Scientist: Which surface of the target does the binder cover?

Colleague: A mostly helical face, mixing hydrophobic and charged side chains, on an MmcQ/YjbR family DNA-binding protein from Alphaproteobacteria. The binder is a nanobody. All structures and binding effects here are computed, with none measured in a laboratory.

Scientist: The target sequence is: MNRHLLHQICAPLPGAEVSDPWGGHDAWKVGGKMFASVGARDLGVAVKTADADFARMMIEAGDAERAPYFHASWILLRWSAPETLIRDRVVISYDLIRSKLTKKVPAGMAERAP

The starting nanobody, numbered sequentially rather than by an antibody scheme, is: QVQLVESGGGLVQAGGSLRLSCAASGYTLDDYETGWFRQAPGKEREGVAAMTGAAGFTLYADSVKGRFTISRDKGKNTVYLQMDSLKPEDTATYYCAAINVRRDPSGKWHWGQGTQVTVSS

Folding the sequences together gives this model.
């Protein structure tokens, strides 16, 4: 498994776009915000989780690693991870990032709503 | 609203078994990721087991792998933790927790009240 799998997962996602800012990288974005990233060494995919506590649980379970240079809520999934896990986590990351884009302006007022 | 109620805790001898249950209301298990956490006195809360994603992939802390099994019953909207080969080190308050990773970017866990598990030597 490699970045080709990531393309298969991401290409059908509404509004998903890929860029390669440094050569050999894939940066998948929705609304200009990254939800999945593959580095030049093609070791696996970095994806966002809901929070740092969930990310830590996955890392401690041995199914994920710390994603270097990302916030603690992100994990790195090696391509050796189960394919169903990779597929699910990429789609969840997309959903998390997309959900922030659809918040009404101003976001601060929405946070105070009951 | 999300509400989680744990049951099944108690006192058991080392080597014994317990089965914890977490009955959920206010959400459907398919829309949430659900897990078990535990906290012993004077220690930080730690993750024990979880089910994640649409496929229901299971995660386990190294300290419980091979001894604990998480499962769910969608018809009863309930998640379980089967705990076998219990050790005194497993003594803790066990919490069921759920998070809606797909529709709540704040990422806050919803917690049950906890159930006490005590393993005597």
């Amino acid at each position: 498994m490699n970045r080709h799998l990531l393309h298969q997962i991401c290409a059908p996602l509404p509004g998903a776009e890929v860029s390669d800012p440094w050569g050999g990288h894939d940066a998948w974005k929705v609304g200009g915000k990254m939800f999945a990233s593959v580095g030049a060494r093609d070791l696996g995919v970095a994806v966002k989780t809901a929070d740092a506590d969930f990310a830590r649980m996955m890392i401690e379970a041995g199914d994920a690693e710390r994603a270097p240079y990302f916030h603690a809520s992100w994990i790195l999934l090696r391509w050796s991870a189960p394919e169903t896990l990779i597929r699910d986590r990429v789609v969840i990351s997309y959903d998390l990032i997309r959900s922030k884009l659809t918040k009404k302006v101003p976001a601060g007022m929405a946070e105070r709503a009951p | 609203q999300v509400q989680l109620v744990e049951s099944g805790g108690g006192l058991v001898q080392a080597g014994g078994s317990l089965r914890l249950s977490c009955a959920a209301s206010g959400y459907t298990l398919d829309d949430y990721e659900t897990g078990w956490f535990r906290q012993a006195p004077g220690k930080e809360r730690e993750g024990v087991a979880a089910m994640t994603g649409a496929a229901g992939f299971t995660l386990y802390a190294d300290s419980v792998k091979g001894r604990f099994t998480i499962s769910r019953d969608k018809g009863k909207n309930t998640v379980y933790l089967q705990m076998d080969s219990l050790k005194p080190e497993d003594t803790a308050t066990y919490y069921c927790a759920a998070i809606n990773v797909r529709r709540d970017p704040s990422g806050k866990w919803h917690w049950g009240q906890g159930t006490q598990v005590t393993v005597s030597s």

Would phenylalanine in place of both binder Gly53 and Val101 tighten or loosen the grip?

Colleague: Loosen it greatly, by prediction. Gly53 in CDR2 grazes target Asp88 and Ile92, and Val101 in CDR3 rests against Ile92. The variant has no reliable pose; either ring may be too bulky.

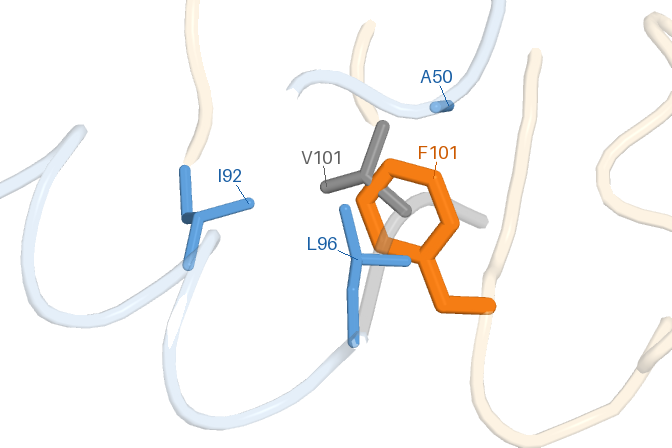
Phenylalanine in place of Val101, overlaid on the earlier pose near target Ile92, with the old side chain gray, the new orange and target residues blue. Here and below, any dashes link polar atoms that lie close in one sampled model; the text goes by what most predictions agree on, which may be fewer bonds.

Scientist: Does serine in place of both Asp104 and Gly107, in CDR3, tend to improve or spoil binding?

Colleague: It tends to improve predicted binding, so this variant becomes the parent, the design we build on and compare against. Gly107 only skims target Ala50 and Asp51, and neither Asp104 nor the serines hold a steady contact, leaving the gain unexplained.

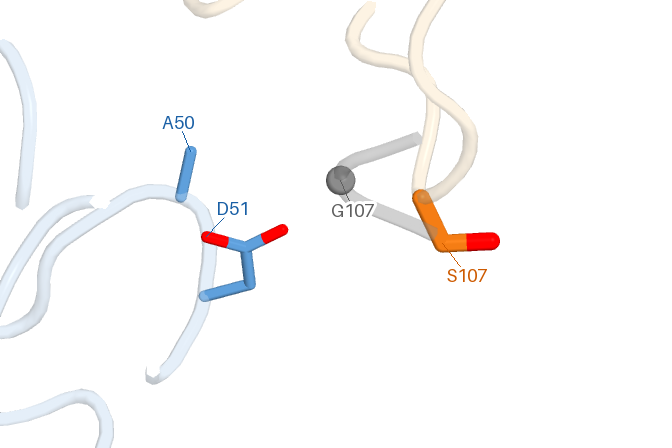
Serine in place of Gly107, with target Ala50 and Asp51.

Scientist: Is binding better with asparagine in place of Gly53 and tyrosine in place of Ala54?

Colleague: No, it is predicted to be far worse. Asn53 remains peripheral. Tyr54 keeps the backbone hydrogen bond to target Asp88 and adds bonds to Asp95 and Arg112. But binder Thr52 loses its bond to target Arg89, and binder Glu33 nears the like-charged Asp88, which may outweigh those gains.

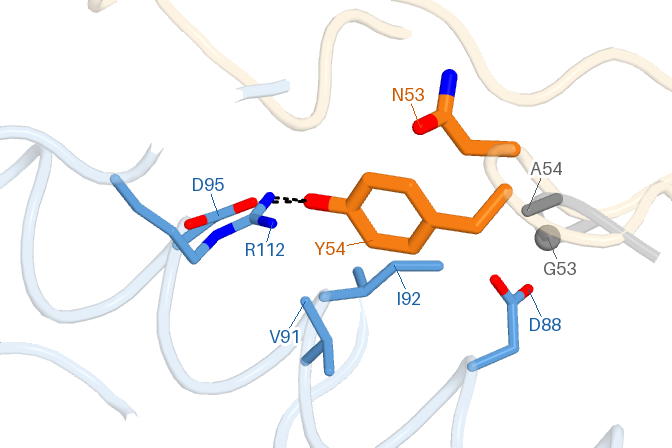
Tyrosine in place of Ala54 and asparagine in place of Gly53, with target Asp88, Asp95 and Arg112.

Scientist: How do tryptophan in place of Thr52 and valine in place of Asn100 affect affinity?

Colleague: Predicted affinity decreases. Trp52 in CDR2 packs more widely but trades a hydrogen bond with target Arg89 for one with Asp88. Binder Ala54 and Ala55 lose their backbone bonds to Asp88, suggesting the ring displaces the loop. Val100 in CDR3 loses a faint touch on target Leu96.

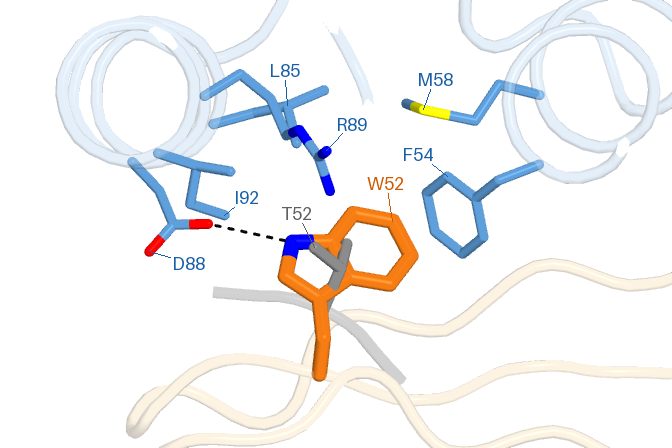
Tryptophan in place of Thr52, with target Phe54, Met58, Asp88 and Arg89.

Scientist: Would tyrosine in place of Thr52 and methionine in place of Trp109 tighten the grip?

Colleague: They loosen it in the model. Tyr52 leaves target Phe54 and Arg89 for Met58, Leu85 and Asp63. Met109 in CDR3 still meets target Phe54 but lacks tryptophan's hydrogen bond to Asp51. Binder Lys65 also loses its bond to the target backbone.

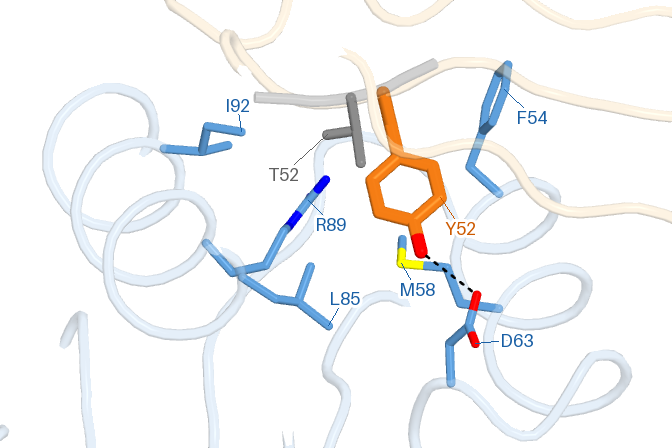
Tyrosine in place of Thr52, with target Met58, Asp63 and Leu85.

Scientist: Does isoleucine in place of Ala55 improve or spoil binding?

Colleague: It improves computed binding, giving a new parent. Alanine's backbone bond to target Asp88 gives way to packing against Thr84 and Asp88. Covering more helix surface with a branched side chain plausibly outweighs the hydrogen bonds CDR2 loses. Binder Ser104 also gains a backbone bond to target Ser99.

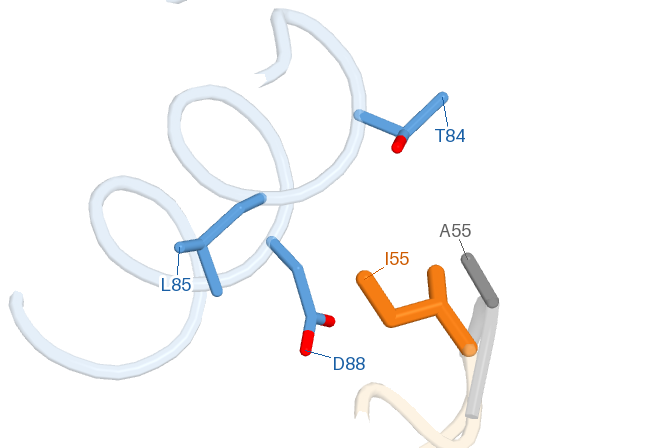
Isoleucine in place of Ala55, with target Thr84 and Asp88.

Scientist: Is binding better with tyrosine in place of Phe57 and leucine in place of Thr58?

Colleague: It is predicted to be much worse. In CDR2, Tyr57 keeps the ring's packing on target Asp63 and Leu85 and adds a hydrogen bond to Asp63, while Leu58 loses a marginal touch there. These contacts don't explain the drop.

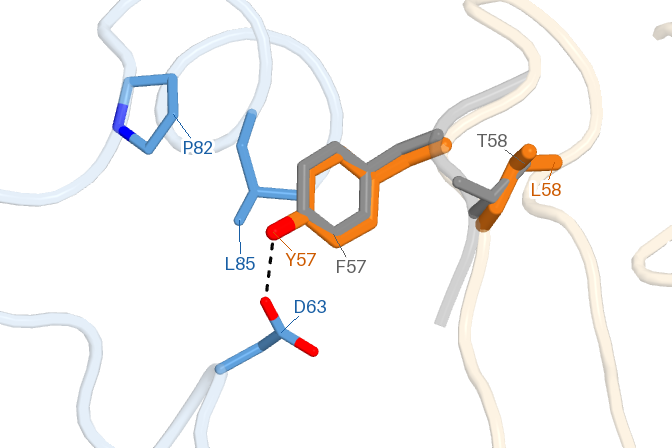
Tyrosine in place of Phe57 and leucine in place of Thr58, with target Asp63 and Leu85.

Scientist: What happens to affinity with phenylalanine in place of Gly53 and asparagine in place of Arg103?

Colleague: Computed affinity falls sharply. Asn103 in CDR3 settles against target Ser99, which arginine only brushes, but Phe53 finds no steady partner. Every replacement of Gly53 accompanies a large loss, so the loop may need glycine's flexibility, though none is tested alone.

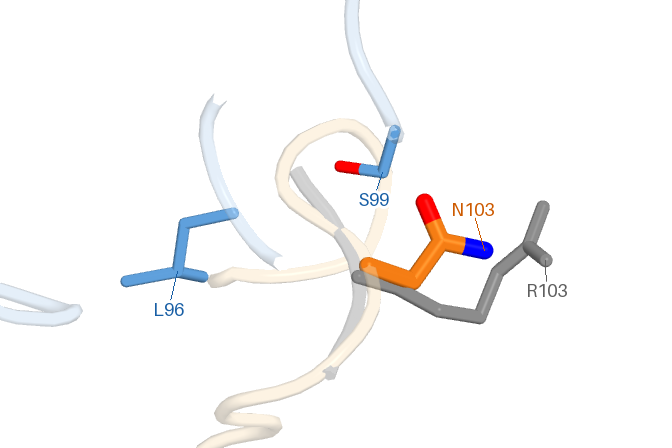
Asparagine in place of Arg103, with target Leu96 and Ser99.

Scientist: Would lysine in place of Arg102 and methionine in place of Trp109 tighten or loosen the grip?

Colleague: Neither, the predictions suggest. Lys102 in CDR3 stays positive but loses arginine's salt bridge to target Asp95, along with its closeness to the like-charged Arg112. Met109 trades the hydrogen bond to target Asp51 for packing on Asp53. Neither bond seems indispensable.

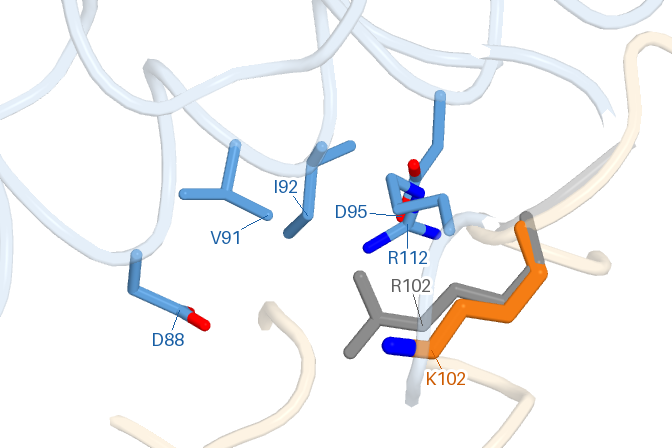
Lysine in place of Arg102, with target Asp95 and Arg112.

Scientist: Do serine in place of Asn100 and asparagine in place of Arg103 improve or spoil binding?

Colleague: They seem to do neither in the model. Old and new residues alike only skim the target around Leu96. That tolerance points to Phe53 as the likelier cause of the earlier loss with Asn103.

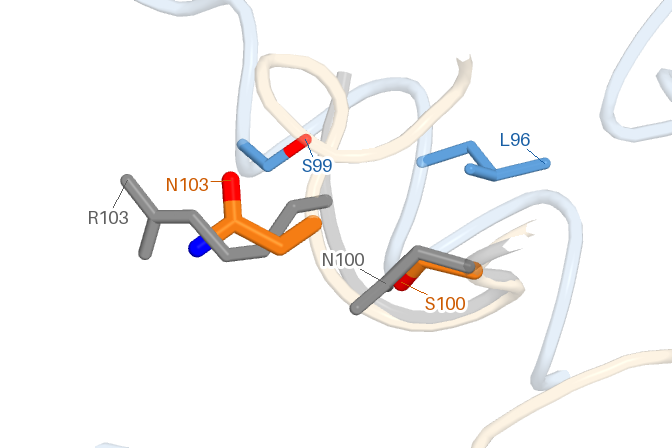
Serine in place of Asn100 and asparagine in place of Arg103, with target Leu96 and Ser99.

Scientist: Is binding better with lysine in place of Phe57 and methionine in place of Val101?

Colleague: No, predicted binding is far worse. Lys57 forms a salt bridge with target Asp63 but abandons Leu85, and binder Ile55 leaves target Thr84. Met101 reaches target Leu96 as well as Ile92. The new contacts may not repay the lost hydrophobic cover.

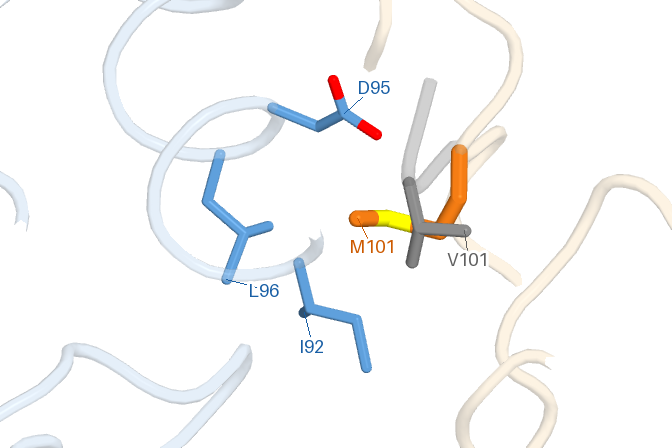
Methionine in place of Val101 near target Ile92 and Leu96, with the old binder overlaid on the new pose.

Scientist: What does leucine in place of Arg102 do to affinity?

Colleague: Predicted affinity drops steeply, and no dependable pose emerges. Leucine cannot pair with target Asp95. Since lysine is tolerated without that bridge, positive charge may matter more than the exact contact.

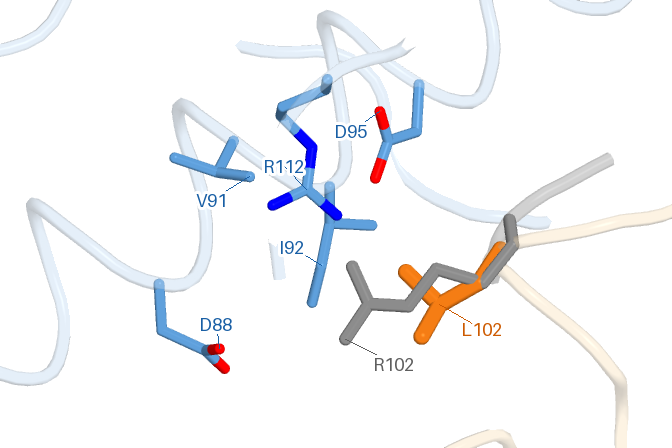
Leucine in place of Arg102, with target Asp95 and Arg112.

Scientist: Would alanine in place of Ile55 and proline in place of Val101 tighten or loosen the grip?

Colleague: Loosen it, as modelled. Pro101 still lies against target Ile92, but Ala55 gives up Thr84 and scarcely reaches Asp88. That fits isoleucine's earlier benefit, though proline may also strain CDR3.

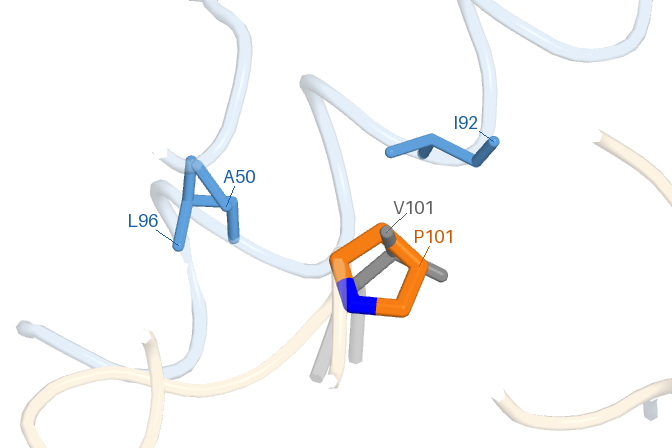
Proline in place of Val101, with target Ile92.

Scientist: Does isoleucine in place of Arg103 improve or spoil binding?

Colleague: Neither, by prediction. Both side chains only graze target Leu96 and Ser99, so this charge appears dispensable.

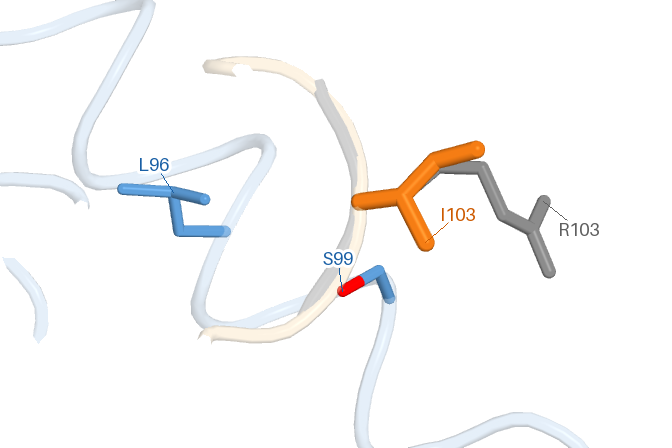
Isoleucine in place of Arg103, with target Leu96 and Ser99.

Scientist: Is binding better with threonine in place of Ile99?

Colleague: It is computed to be far worse. Ile99 in CDR3 lies against target Ala50 and Asp51, while threonine keeps only Ala50. Being smaller and more polar, it probably fills this spot poorly.

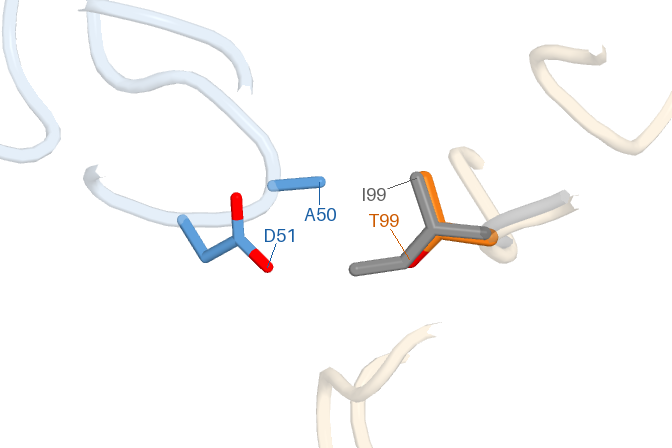
Threonine in place of Ile99, with target Ala50 and Asp51.

Scientist: How do glutamine in place of Ala54 and glutamate in place of Arg102 affect affinity?

Colleague: Expected affinity decreases greatly, with no trustworthy pose. Ala54 has only a slight contact to lose, with target Asp88. Glu102 would put negative charge beside target Asp95, a plausible cause, though glutamine may contribute.

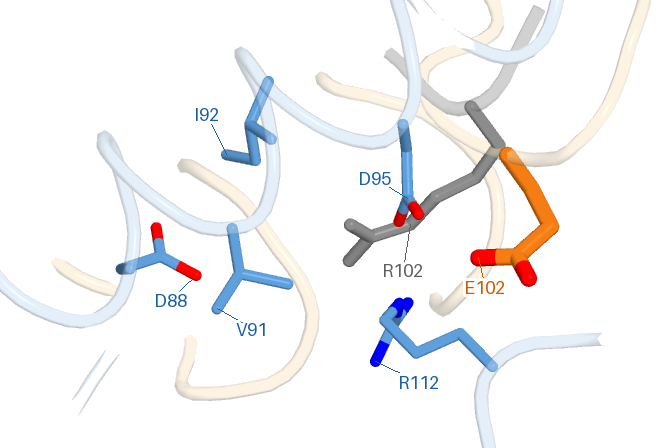
Glutamate in place of Arg102, with target Asp95 and Arg112.

Scientist: Would arginine in place of Ala54 and tyrosine in place of Arg103 tighten or loosen the grip?

Colleague: Tighten it, by prediction, and this becomes the parent. Two glancing contacts firm up: Arg54 forms a salt bridge with target Asp88, and Tyr103 lies against target Ser99. Either or both could supply the gain.

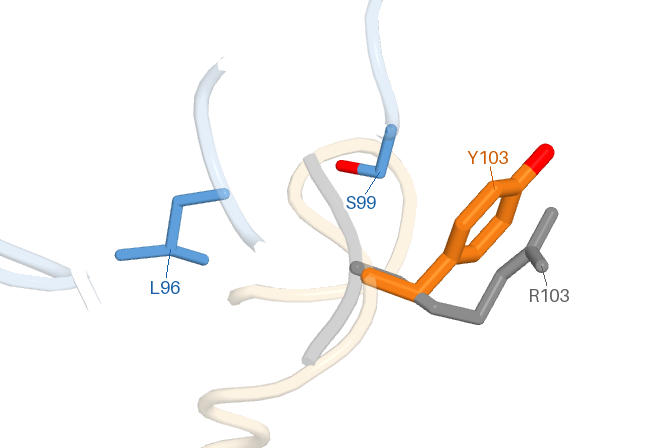
Tyrosine in place of Arg103, with target Leu96 and Ser99.

Scientist: Does lysine in place of both Glu33 and Tyr103 improve or spoil binding?

Colleague: It badly spoils predicted binding, leaving no credible pose. Glu33 in CDR1 touches target Phe54 and pairs with Arg89, which lysine would repel. That seems likelier to matter than losing tyrosine's contact with target Ser99, since binder position 103 accepts varied residues.

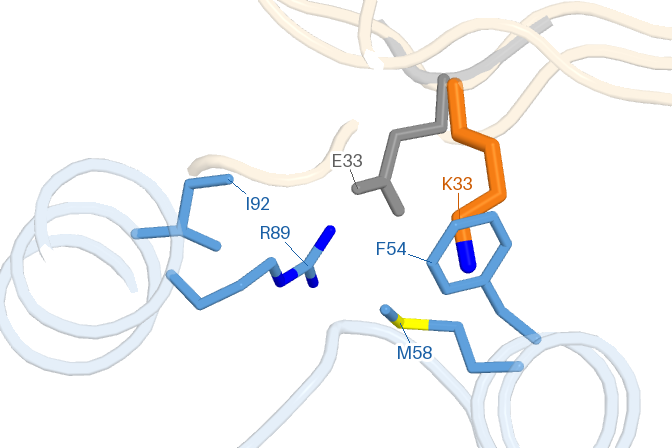
Lysine in place of Glu33, overlaid on the earlier pose near target Phe54 and Arg89.

Scientist: Which design is best overall?

Colleague: The parent carrying Arg54, Ile55, Tyr103, Ser104 and Ser107. It has a confidently modelled interface and is predicted to bind far better than the start.

Its sequence is: QVQLVESGGGLVQAGGSLRLSCAASGYTLDDYETGWFRQAPGKEREGVAAMTGRIGFTLYADSVKGRFTISRDKGKNTVYLQMDSLKPEDTATYYCAAINVRYSPSSKWHWGQGTQVTVSS

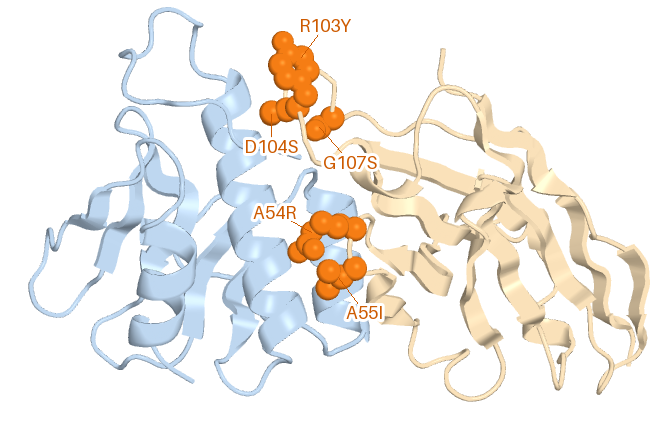
The final complex, with the target pale blue, the binder pale orange and side chains that differ from the start as orange spheres.

Scientist: What does this target want from a binder?

Colleague: The predictions favor complementary charges around hydrophobic packing. Binder Glu33 pairs with target Arg89, Arg54 with target Asp88, and a positive residue at 102 faces target Asp95. Binder Ile55 covers target Thr84, Phe57 covers Leu85, Ile99 covers Ala50 and Asp51, and Val101 covers Ile92. Binder Phe37, Leu59 and Trp109 cover the target patch of Phe54, Met57 and Met58, though methionine seems acceptable at 109. Binder position 103 is permissive.

They disfavor leucine at binder position 102 and threonine at 99. Less certainly, because those substitutions come in pairs, they argue against reversing charges at 33 or 102, rings at 52, replacing Gly53 and polar groups at 57. An added hydrogen bond or salt bridge does not by itself promise better predicted binding.